# Minibinder mutations against an Oscillibacter integrase DNA-binding domain-containing protein

The target was an integrase DNA-binding domain-containing protein from uncultured Oscillibacter sp., possibly a single domain of it.

Target sequence: MPDKRKDSKGRTLRNDETQQPDGRYKFRYTYENGERRTVYSWKLVATDKLKDGQRGQESLREKEKRILKDLDGHIKTKRGESYS

Starting binder: MEPFSEEVLELLIEEMEEQIESLENGEPIMREVLEGVLEVGREYVRQMGDRSPRLRRTYRRFRRAVRRRFGQ

Modelled complex:
């Protein structure tokens, strides 16, 4: 088991999350056909601030939630339907 | 009132719960992170708290945990 990995601000990262040397957060996942995909964000969570007051950017965890929910739906329907 | 999604609400609650655990375990975490969650959480509670008792309860616990760490 991996130790609790922390980002540069002391927050616990999940197993598929890493923080790049430049500070960006990275999430890797496997899409349908075994295709590996990666998404990035300067924000780990929606509450993060980049330069003062900048709140419009999607955070990594927002992207993850949609990706994982979408993948779960695809698994349940893999026998005849694909996500369009 | 479509600006927030239930997914974002759930993510915010989960983040607060994880940070509460970290605070209770005495783990270091930057104050800026906690303040950011407090600011956004307060806005969500104002807009959506009546629709999500879990959000209100978790936010209050989180706020108290943060205050205990360095508000006193």
């Amino acid at each position: 088991m991996p130790d609790k990995r922390k980002d540069s601000k002391g927050r616990t990262l999940r197993n598929d999350e890493t923080q790049q040397p430049d500070g960006r957060y990275k999430f890797r996942y496997t899409y349908e056909n075994g295709e590996r995909r990666t998404v990035y964000s300067w924000k780990l969570v929606a509450t993060d601030k980049l330069k003062d007051g900048q709140r419009g950017q999607e955070s990594l965890r927002e992207k993850e939630k949609r990706i994982l929910k979408d993948l779960d739906g695809h698994i349940k329907t893999k026998r005849g339907e694909s996500y369009s | 009132m479509e600006p927030f999604s239930e997914e974002v609400l759930e993510l915010l609650i989960e983040e607060m719960e994880e940070q509460i655990e970290s605070l209770e375990n005495g783990e270091p975490i930057m104050r800026e992170v906690l303040e950011g969650v407090l600011e956004v959480g307060r806005e969500y509670v104002r807009q959506m708290g009546d629709r999500s008792p879990r959000l209100r309860r978790t936010y209050r616990r989180f706020r108290r945990a943060v205050r205990r760490r360095f508000g006193q």

All structures and effects on binding described here came from computational prediction, not from experiments.

1. Due to E7→V and E15→A in the binder, the predicted interaction was undermined relative to the starting design, the first parent. E7 had formed a salt bridge with target K69, and E15 with target R61. Neither replacement could pair with a positive charge, and the mutant could not be placed reliably on the target.

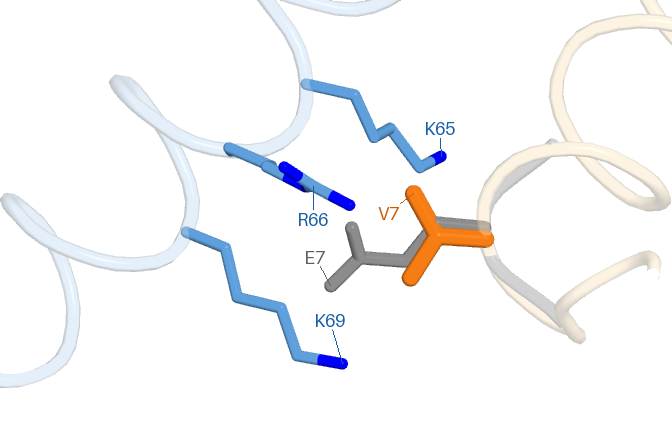
E7→V overlaid on the parent's pose near target K65, R66 and K69, with the old side chain gray, the new one orange and target residues blue. Here and below, any dashes link polar atoms that lie close in one sampled model; the discussion ignores those that don't recur across predictions.

2. The pair L11→Q and V37→P was worth a look, because it left predicted binding about the same. Position 11 traded packing on target E62 and K65 for R61, and P37 only grazed target T47. New contacts, from binder Q19 to target R11 and binder E32 to target K9, may have compensated. The parent was kept.

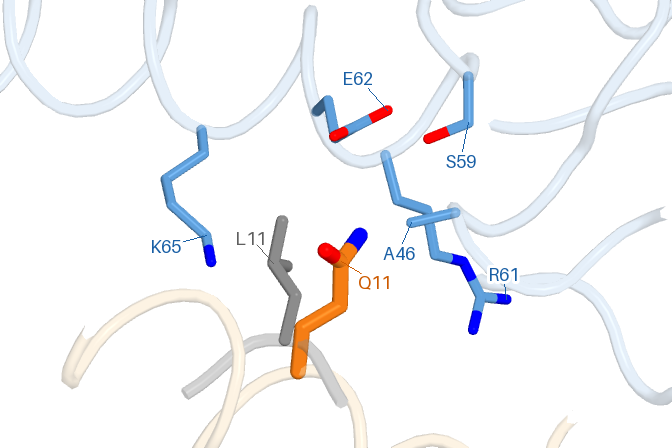
L11→Q with target A46, S59, R61, E62 and K65.

3. The computed binding verdict on E10→D and I29→V: worsened. E10 had paired with target K65, while I29 had brushed the target's K9–R11 loop. Both mutations shortened the side chain, so reach may have mattered, but the mutant's position was too uncertain to tell.

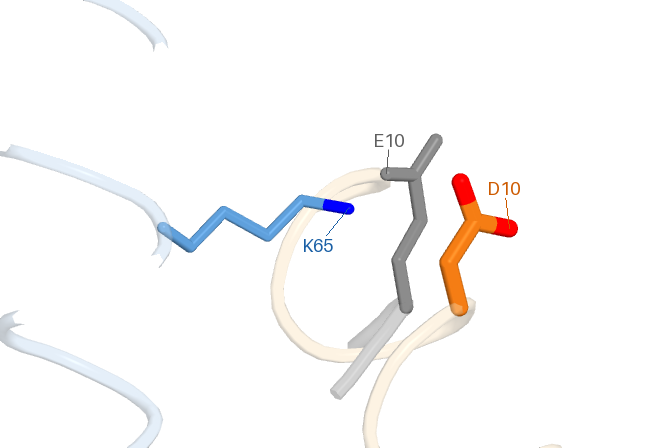
E10→D with target K65.

4. Due to E10→D and E27→S, the modelled interaction was weakened, and no dependable arrangement emerged. Besides shortening the acid facing target K65, this mutant removed the loop charge that had bridged target K4 and K6. Either change could have been responsible.

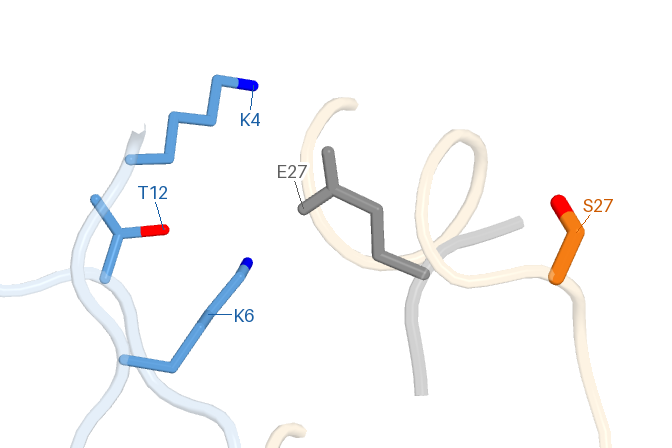
E27→S overlaid on the parent's pose near target K4, K6 and T12.

5. The combination V33→Y and V40→Q merited a look, because it impaired predicted binding. V33 had rested against target K9 and R11, and V40 against target T47. A bulky ring and a longer polar chain may have suited these spots less than compact valines, although their own contacts remained unresolved.

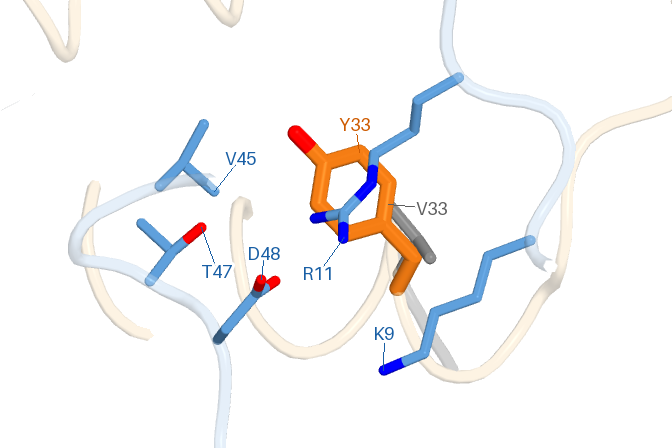
V33→Y overlaid on the parent's pose near target K9, R11 and T47.

6. For V8→N and E10→R, the predicted verdict was weaker binding, with no clear docking. V8 had lain against target E62, and E10 had paired with target K65. Arginine would be expected to repel that lysine, but its effect could not be separated from that of the polar asparagine.

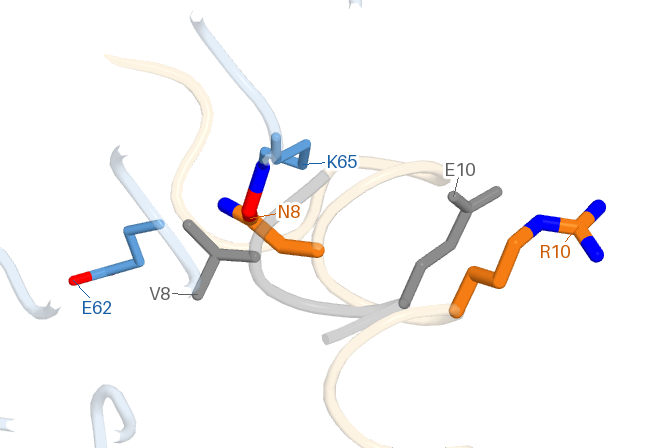
V8→N and E10→R with target E62 and K65.

7. Owing to L11→R and E18→V, the computed interaction was undermined. L11 had packed against target E62 and K65, and E18 had bridged target R14 and R61. The mutant had no trustworthy placement, plausibly because it added positive charge and removed an acid beside a basic surface.

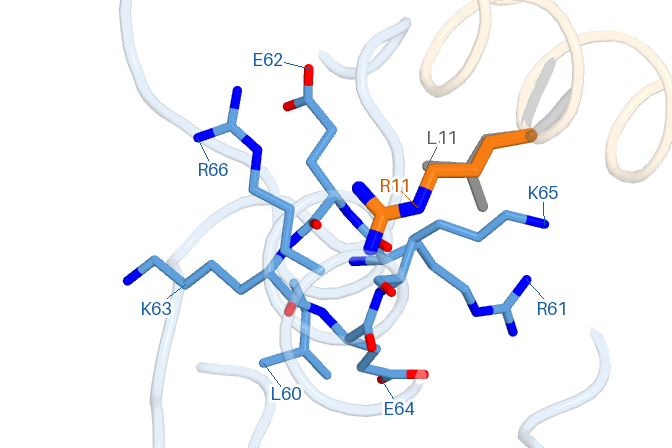
L11→R overlaid on the parent's pose beside target L60 through R66.

8. The mutant with E18→A and I29→R deserved a look, because it reduced predicted binding. Alanine could not keep the salt bridges to target R14 and R61, and the new arginine replaced a residue lying near target K9 and R11. A poorer charge match was a likely cause, though the bound geometry was uncertain.

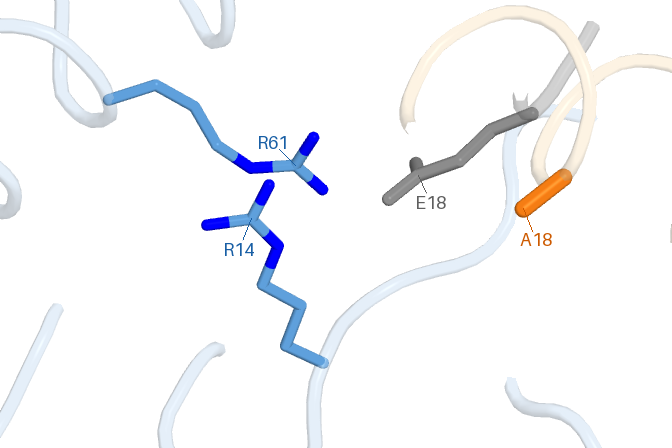
E18→A overlaid on the parent's pose near target R14 and R61.

9. The modelled binding verdict on E7→S and Q19→E: roughly steady, although the mutant could not be positioned with confidence. Serine gave up the charge that had paired with target K69, while Q19 had only skimmed target R11. An acid near that arginine might have offset the loss. The starting design remained the parent.

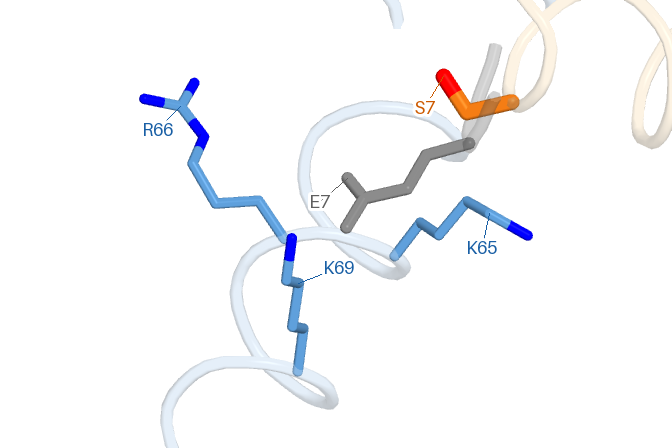
E7→S with target K65, R66 and K69.

10. Due to M30→D and G36→N, the predicted interaction was greatly reinforced. D30 kept methionine's packing and backbone-to-backbone hydrogen bond with target K9, and brought negative charge near that lysine, though without a salt bridge. G36 had hardly reached target T47, whereas N36 packed against both T47 and K49. The charge, the added packing or both may have helped, and this mutant became the parent.

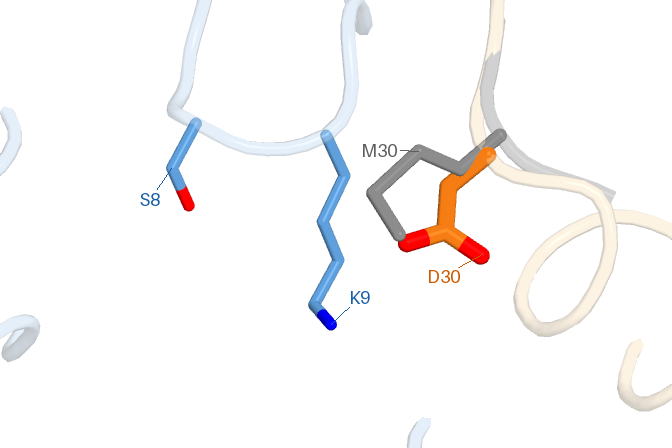
M30→D with target S8 and K9.

11. The pair E39→R and V40→I was of interest, because it impaired modelled binding. The salt bridge from E39 to target K49 gave way to two positive charges close together, while I40 leaned on target T47 as valine had. Repulsion seemed the likelier cause, though the extra bulk was not tested alone.

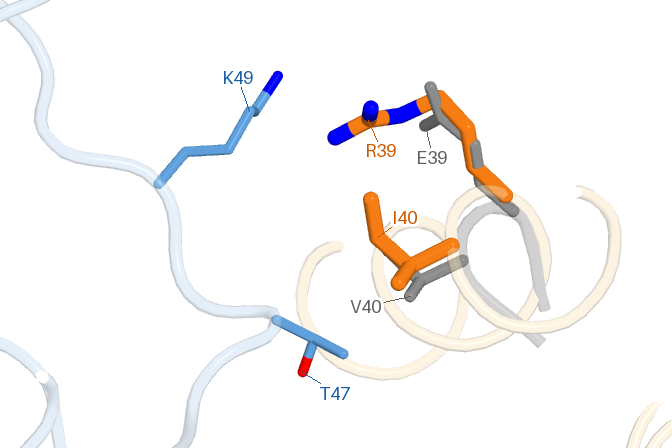
V40→I and E39→R with target T47 and K49.

12. For E18→R and E39→I, the computed verdict was much weaker binding, without a credible bound arrangement. E18 had paired with target R14 and R61, and E39 with target K49. Beyond the loss of both acids, setting an arginine against the target's arginines was probably costly.

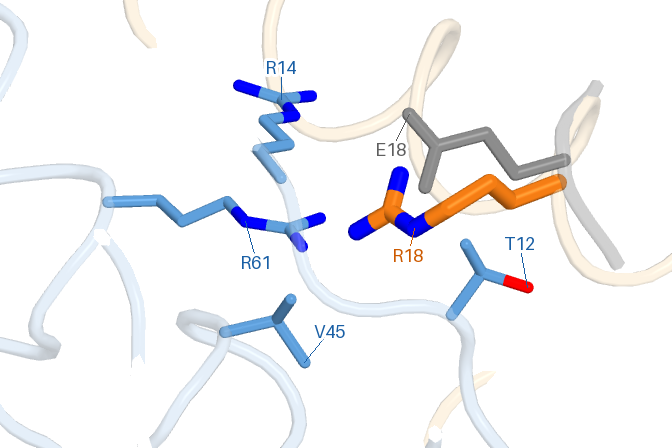
E18→R overlaid on the parent's pose near target T12, R14, V45 and R61.

13. With L12→M and E32→D, the predicted interaction was undermined. M12 settled against target T47, which leucine had scarcely met, and neither acid at position 32 held a consistent target contact. The contacts did not explain the decline.

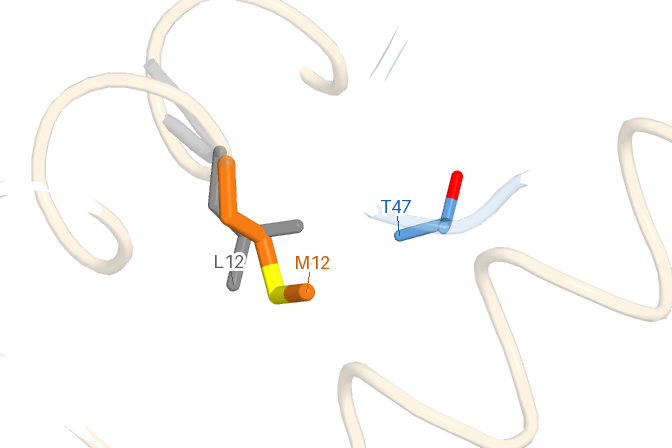
L12→M with target T47.

14. The combination V37→A and E39→P was worth a look, because it improved predicted binding. A37 retained little of valine's contact with target T47, binder N36 also stopped packing there, and P39 lost the salt bridge to target K49. However, binder E32 gained a salt bridge to target K9. Proline and the smaller alanine may have let the second helix sit differently. Both mutations were carried into the new parent.

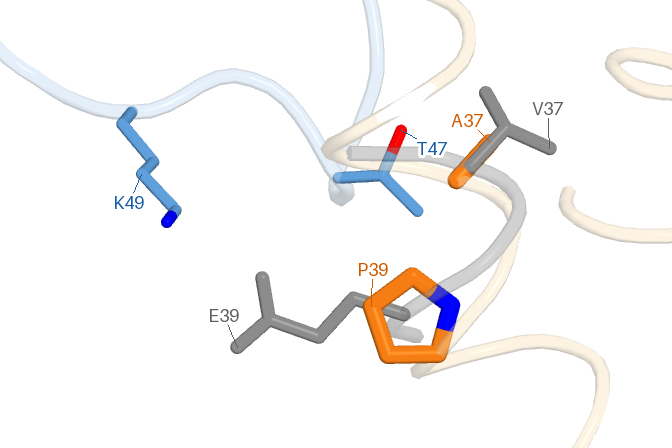
V37→A and E39→P with target T47 and K49.

15. The predicted binding verdict on E7→R and E15→Q: sharply worsened, with the binder's placement in doubt. E7 had paired with target K69, and in this parent E15 had packed against target V45 and T47 and hydrogen-bonded to the latter. Reversing one charge and neutralizing another probably spoiled the first helix's match to the basic target.

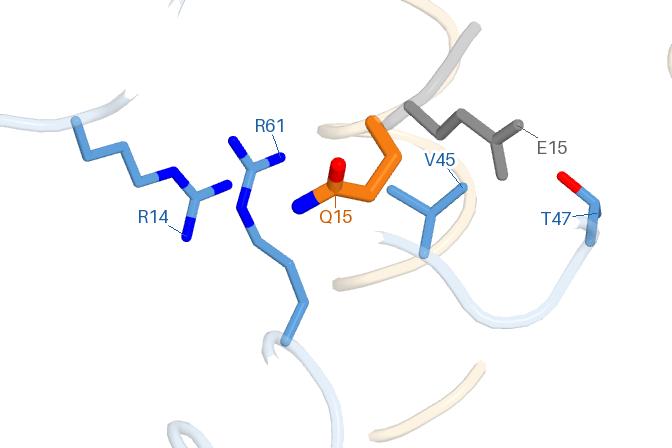
E15→Q overlaid on the parent's pose near target R14, V45, T47 and R61.

16. Due to E2→M and Q19→L, the computed interaction was reinforced. Position 2 had no lasting target contact before or after, and L19 made only a glancing new one with target R11. Elsewhere, binder I29 gained packing on target G10 and R11, while binder E21 lost a salt bridge to target K4. The benefit may have come indirectly, through a closer fit of the binder's loop. This mutant became the parent.

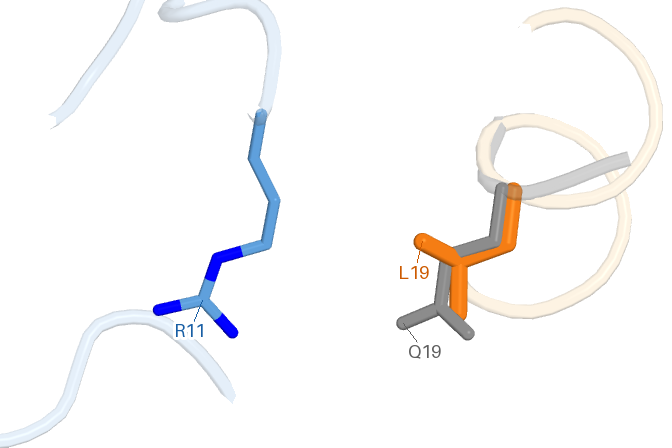
Q19→L with target R11.

17. The pair E7→D and L11→Q merited attention, because it lowered predicted binding. D7 kept the contacts with target K65 and K69. Q11 still lay against target E62 and K65, but exchanged packing on R61 for a hydrogen bond to its backbone. The contacts gave no clear cause, and L11→Q had been tolerated in mutant 2, so the shorter acid or the changed parent may have mattered.

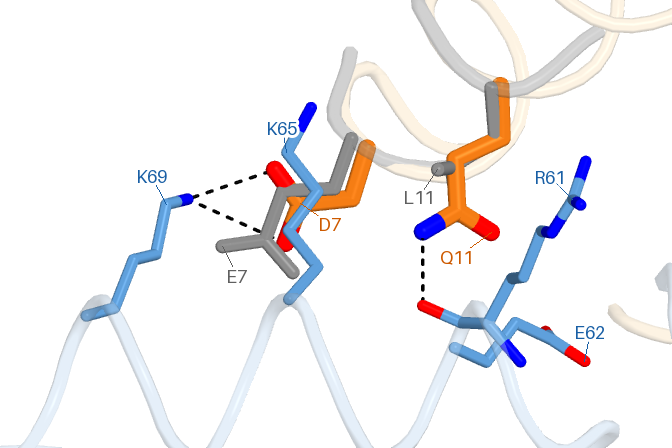
L11→Q and E7→D with target R61, E62, K65 and K69.

18. For S22→N and V33→R, the modelled verdict was far weaker binding, and the complex was poorly defined. S22 had only brushed target K6, whereas V33 had nestled against target K9 and R11. A long, positive side chain there probably brought crowding and repulsion, in keeping with the decline when tyrosine occupied this position in mutant 5.

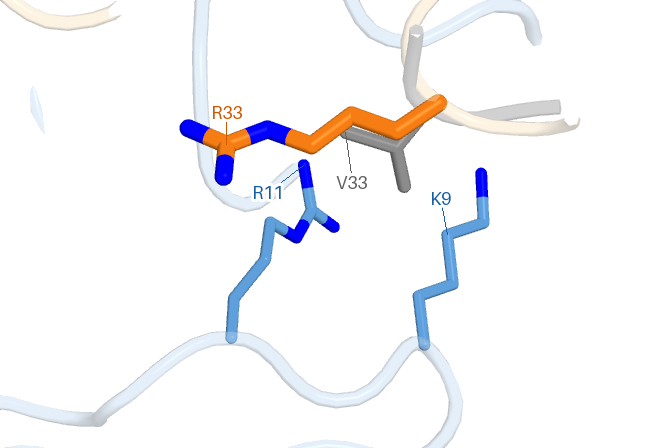
V33→R with target K9 and R11.

The best design overall was mutant 16, which carried E2→M, Q19→L, M30→D, G36→N, V37→A and E39→P and was predicted to bind far better than the starting design.

Final binder: MMPFSEEVLELLIEEMEELIESLENGEPIDREVLENALPVGREYVRQMGDRSPRLRRTYRRFRRAVRRRFGQ

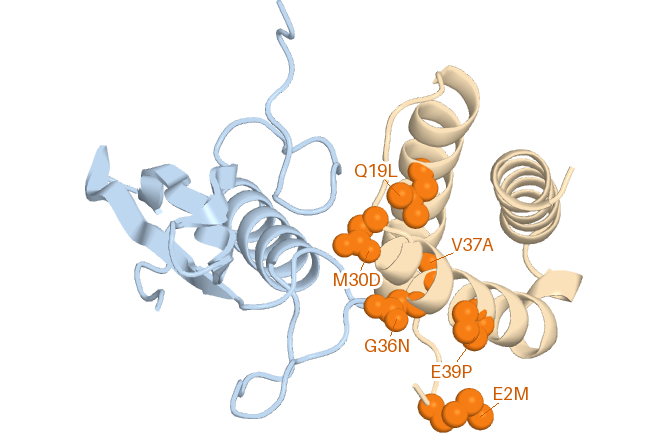
The final complex, with the target pale blue, the binder pale orange and side chains that differ from the start as orange spheres.

The predictions favored an acidic binder against this lysine- and arginine-rich site. On the binder's first helix, E7 paired with target K69, E10 with target K65, E14 with target R14, and E18 with target R14 and R61. Binder E15 hydrogen-bonded to target T47, and binder L11 supplied hydrophobic packing against target R61, E62 and K65. Further along, binder E27 and E32 paired with target K6 and K9 respectively, and binder D30 held K9 through its backbone. Modest, uncharged side chains completed the fit: I29 and V33 on the target's K9–R11 loop, N36 on target K49 and V40 on target T47.

Because mutations came in pairs, preferences at single positions remained inferences. The predictions disfavored mutants with arginine at binder positions 7, 10, 11, 18, 29, 33 or 39, those lacking glutamate at 10, 15 or 18, and those with larger side chains at 33 or 40. Not every salt bridge was needed, as P39 showed, but the favored designs kept the first helix's interface glutamates and avoided adding positive charge opposite the target.